User: The target is a DUF4825 domain-containing protein: MNRKSTKEQTADAFIYKFKTPYVGDNTKVIGIVDNLEYPDGLKYSSIEIKSKDLTLLVKMKQRKNVERDKLFRDAVMTFALIDNLKSLRYVNSITNEIIATFNRDEVNQMLKKNYLQIPVSSATQLQV

The starting nanobody, numbered sequentially, is: EVQLVESGGGLVQAGGSLRLSCVASGITIKNHYLAWYRQPPGNERDWVATIGPRKTFYADSVKGRFTVSRDNAKNTLYLQMNSLEPEDTATYYCWDALDKIWGQGTLVTVSS

Advisor: All structures and binding effects here are model predictions, so experiments might show something different.

User: Evaluate K55R in the nanobody: better binder, worse binder, or equivalent?

Advisor: A better binder, as predicted. In CDR2, K55 hydrogen-bonds to the backbone of target Y44. Arginine instead rests against Y44 and forms a salt bridge with target D34, probably because its broad, charged tip can serve both. This variant becomes the reference, the design that further swaps build on.

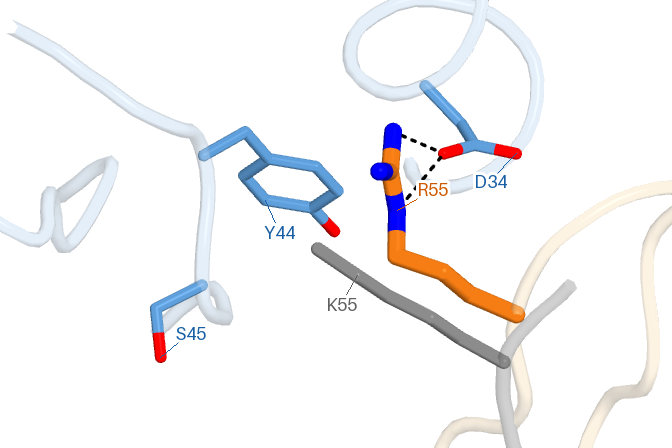
K55R with target D34, Y44 and S45, showing the old side chain in gray, the new in orange and target residues in blue. The close-ups each come from a single predicted structure, whose polar contacts are dashed; the text follows the consensus of the predictions, so the two can differ.

User: Should I expect A97N to boost binding?

Advisor: No, expect a decline. In CDR3, asparagine keeps alanine's contact with target T27 and adds target F18, while binder A35 loses touch with T27. Burying an amide without a hydrogen-bond partner may be the cost.

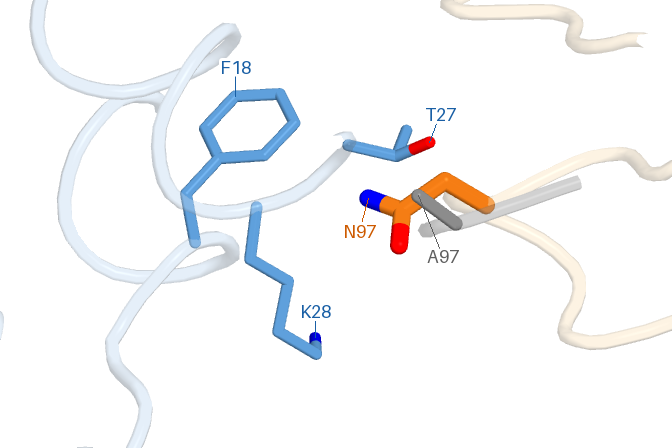
A97N with target F18, T27 and K28.

User: Which direction does affinity move with Y33G+F57Y+L98P?

Advisor: Sharply downward in the prediction, and no reliable pose emerges. In the reference, binder Y33 hydrogen-bonds to target D34 and N35, F57 lies against target I30 and Y44, and L98 covers target F14, K17 and F18. Glycine removes a ring and proline may distort CDR3, but no single swap can be blamed.

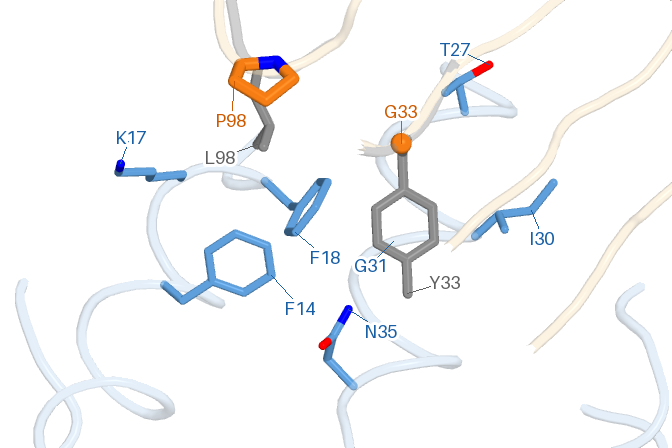
Y33G and L98P overlaid on the reference pose, with target F14, K17, F18, T27, I30, G31 and N35.

User: With T28S+A97N+L98Q, is binding tightened or loosened?

Advisor: Tightened, by the look of the model. Binder N97 again touches target F18 and T27, but now also hydrogen-bonds to target K28. Q98 only grazes target F14 and F18, and binder position 28 makes no lasting contact either way. Binder W95 loses its contact with T27, and binder K100 no longer sits near the like-charged K28. Since A97N alone scores worse, its companions may let the amide find a partner. All three swaps enter the reference.

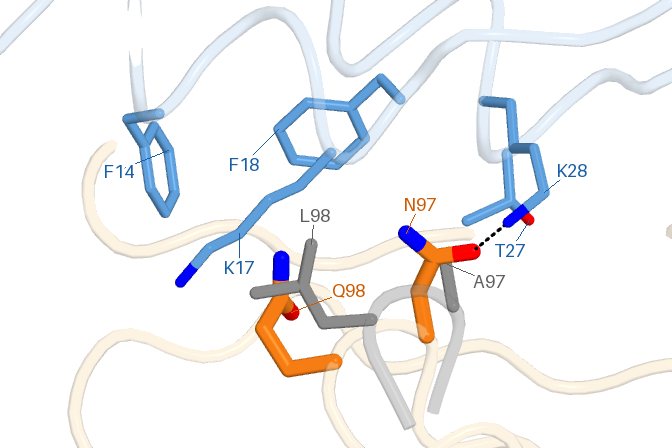
A97N and L98Q with target F14, K17, F18, T27 and K28.

User: Would Y33F help or hurt the interaction?

Advisor: Hurt, badly, with no dependable pose predicted. In CDR1, Y33 nestles against target F14, F18, G31 and D34 and hydrogen-bonds to D34 and N35. Phenylalanine lacks only the hydroxyl, which suggests those bonds anchor the interface.

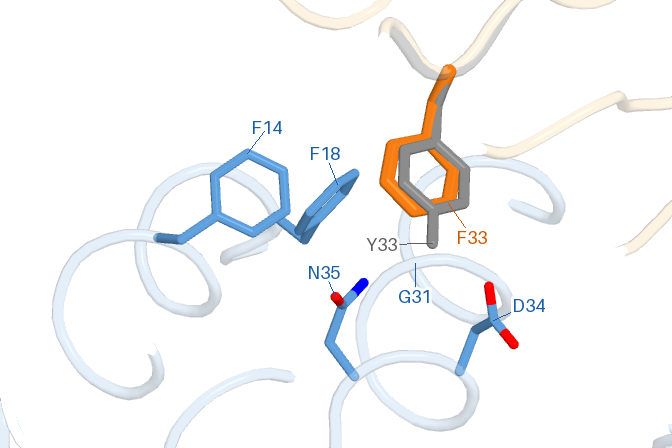
Y33F overlaid on the reference pose, with target F14, F18, G31, D34 and N35.

User: Is N97A a better binder, a worse one, or equivalent?

Advisor: A far worse one, by prediction. Alanine still touches target F18 and T27 but cannot hydrogen-bond to target K28. Binder R54 and F57 also lose contacts with target D34, and added packing by binder T50, W95 and Q98 does not compensate. Asparagine's value evidently depends on the accompanying swaps.

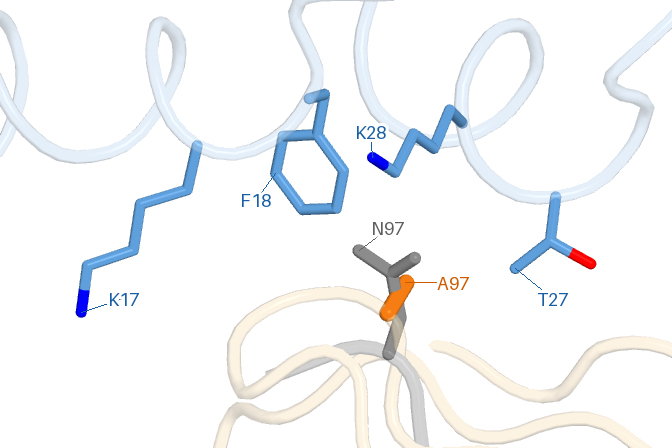
N97A with target K17, F18, T27 and K28.

User: Should I expect a boost from Y33F+R55K+F57Y?

Advisor: No, expect a steep decline and no trustworthy pose. All three original residues contact target D34: Y33 by a hydrogen bond, R55 by a salt bridge and F57 by packing. Y33F is damaging enough alone to account for this, so the other swaps cannot be judged.

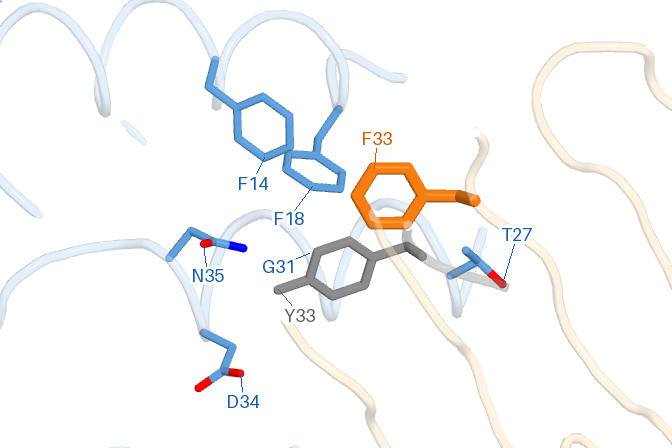
Y33F with target F14, F18, T27, G31, D34 and N35.

User: Which way does affinity move with R55F?

Advisor: Far downward, according to the model, which cannot place the binder with confidence. Phenylalanine has no charge to sustain the salt bridge with target D34, and its rigid ring may fit poorly here.

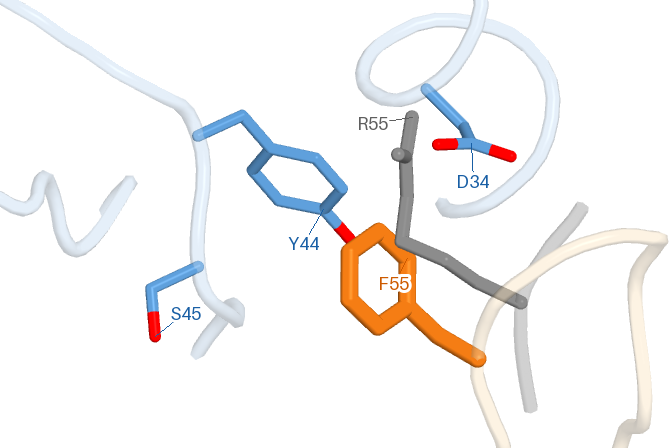
R55F with target D34, Y44 and S45.

User: Does K100E tighten or loosen binding?

Advisor: It tightens predicted binding. In CDR3, K100 has no stable contact, and glutamate just brushes target K28, so the benefit may be a more compatible charge near that lysine. Binder R55 and N97 gain hydrogen bonds to the backbones of target S45 and K17, respectively, while binder R54 lets go of target D34. This is the new reference.

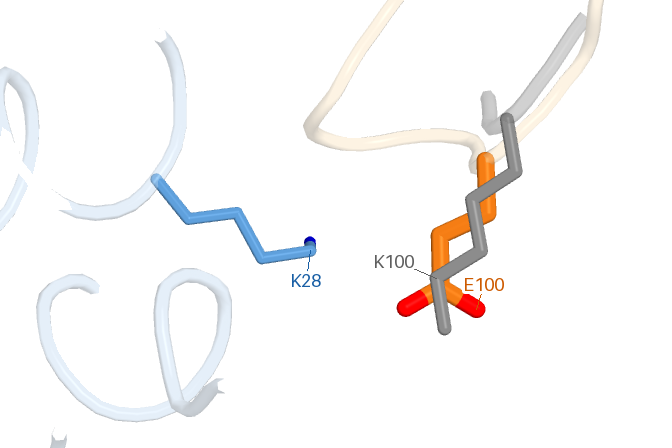
K100E with target K28.

User: Would D99N help or hurt?

Advisor: Neither, really, in the prediction. Neither side chain at this CDR3 position holds on to the target. Binder E100 gains a salt bridge with target K28, without evident benefit, and the reference keeps D99.

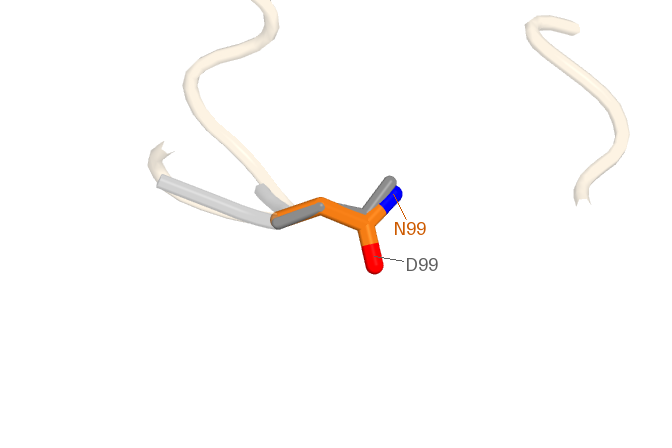
D99N, with no target residue near enough to draw.

User: Evaluate A35K: better, worse, or equivalent?

Advisor: Much worse, as modelled, with no credible pose. The small A35 in CDR1 lightly touches target T27. Lysine probably lacks room and would bring positive charge toward target K28.

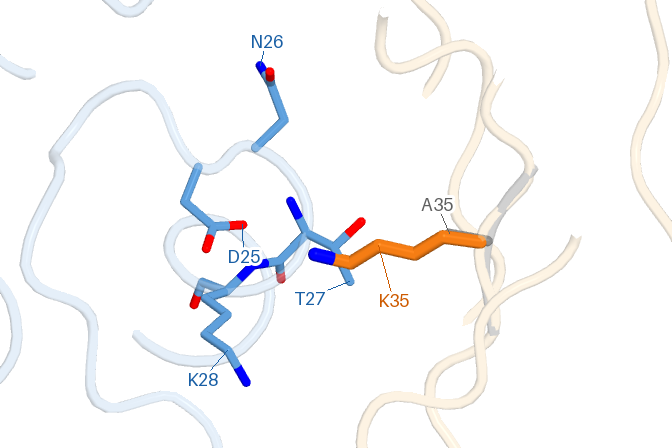
A35K overlaid on the reference pose, with target D25, N26, T27 and K28.

User: Should I expect F57Y to boost binding?

Advisor: No, expect no change. This CDR2 ring stays on target I30, gives up target Y44 and gains a hydrogen bond to target D34, while binder R55 loses its salt bridge there. The gain and losses plausibly cancel, and F57 stays.

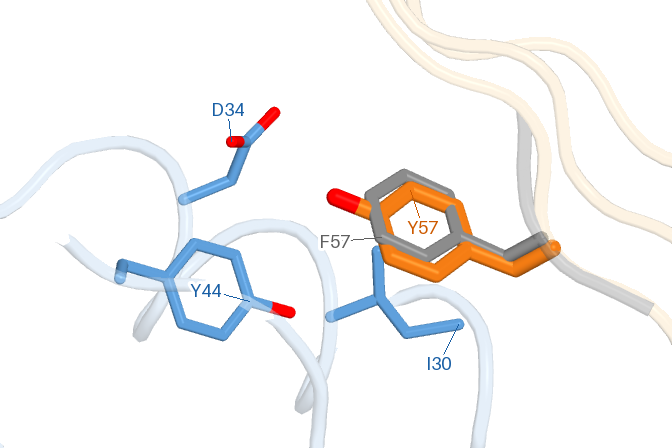
F57Y with target I30, D34 and Y44.

User: Where does affinity go with W95R?

Advisor: Steeply downward, the model suggests, leaving the pose uncertain. W95 in CDR3 only skims target T27 and K28, so its contacts hardly explain this. The ring may support the binder's own loop, or K28 may repel arginine.

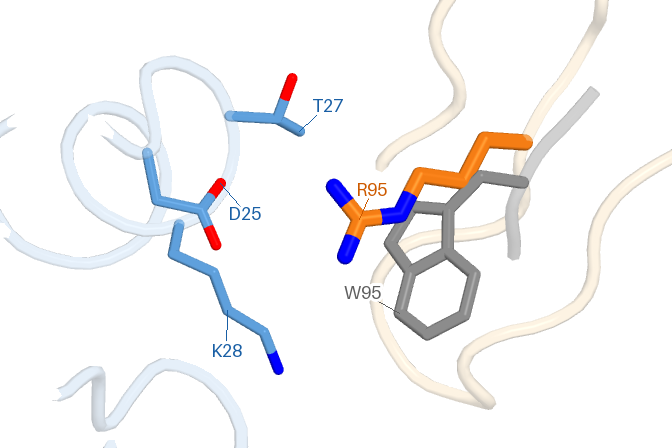
W95R with target D25, T27 and K28.

User: With T50K, is binding tightened or loosened?

Advisor: Greatly loosened, by the look of the prediction, which yields no convincing pose. T50 in CDR2 sits against target T27 and hydrogen-bonds to it. A long, charged lysine likely breaks that bond and crowds the site.

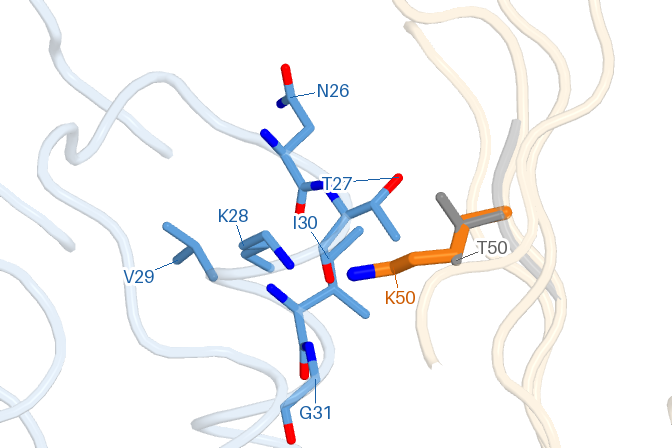
T50K overlaid on the reference pose, with target N26 through G31.

User: Would E100P help or hurt?

Advisor: It is predicted to hurt considerably. The glancing contact with target K28 disappears, and binder N97 comes off target T27. Those losses seem small for the effect; proline may also bend CDR3 unfavorably while removing the negative charge.

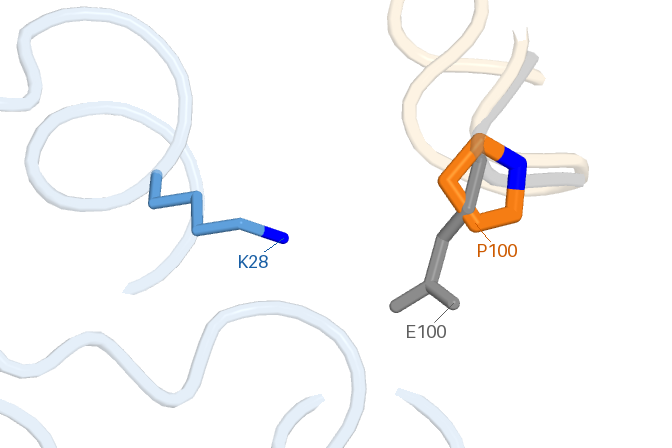
E100P with target K28.

User: Is N31G better, worse, or equivalent?

Advisor: Equivalent, as computed. Either residue at this CDR1 position scarcely reaches target F14, so the side chain seems to contribute little. The reference keeps N31.

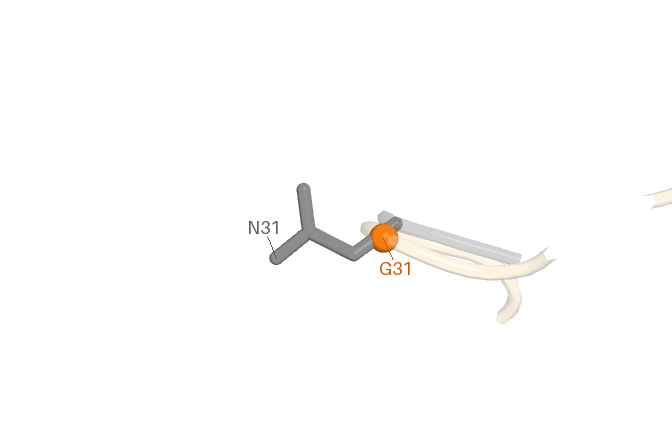
N31G, with no target residue near enough to draw.

User: Should I expect A35V+R54D+F57W to boost binding?

Advisor: No, expect a large decline. V35 presses more closely on target T27, while binder T50 loses its packing there. Position 54 has no persistent contact before or after. W57 touches target I30 and D34 and hydrogen-bonds to target Y44, while binder R55 loses its salt bridge. Extra bulk or negative charge near D34 could be responsible, but the swaps are not separated.

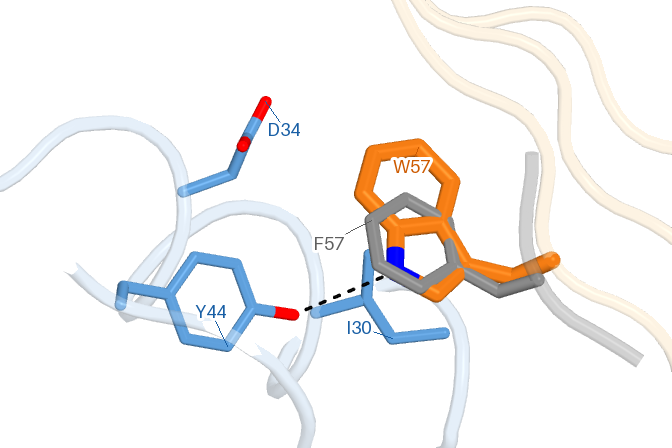
F57W with target I30, D34 and Y44.

User: Which design comes out best overall?

Advisor: The reference carrying T28S+K55R+A97N+L98Q+K100E, predicted to bind far better than the start, with a confidently modelled interface: EVQLVESGGGLVQAGGSLRLSCVASGISIKNHYLAWYRQPPGNERDWVATIGPRRTFYADSVKGRFTVSRDNAKNTLYLQMNSLEPEDTATYYCWDNQDEIWGQGTLVTVSS

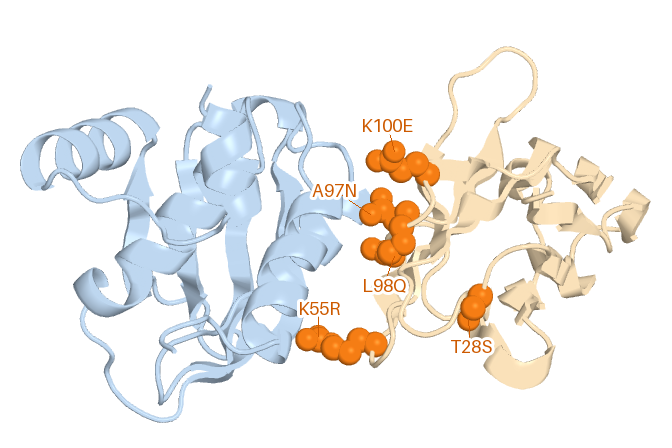
The final complex, with the target pale blue, the binder pale orange and side chains changed from the start as orange spheres.

User: What does this target want from a binder?

Advisor: The predictions favor tyrosine at binder position 33, with its ring against target F14, F18 and G31 and its hydroxyl bonded to D34 and N35. Target T27 takes hydrogen bonds from binder Y37 and T50, with a small A35 alongside. The binder's aromatic W47 and F57 cover target I30, and tyrosine is tolerated at 57. Arginine is preferred at 55, reaching target D34, Y44 and the S45 backbone.

In CDR3, they favor N97 bonded to target K28 and the K17 backbone, a preference seen with binder S28 and Q98 present, and glutamate at 100 near K28.

They disfavor removing the binder's Y33 hydroxyl, placing long positive side chains at 35, 50 or 95 near target T27 and K28, and putting phenylalanine at binder position 55 or proline at 100.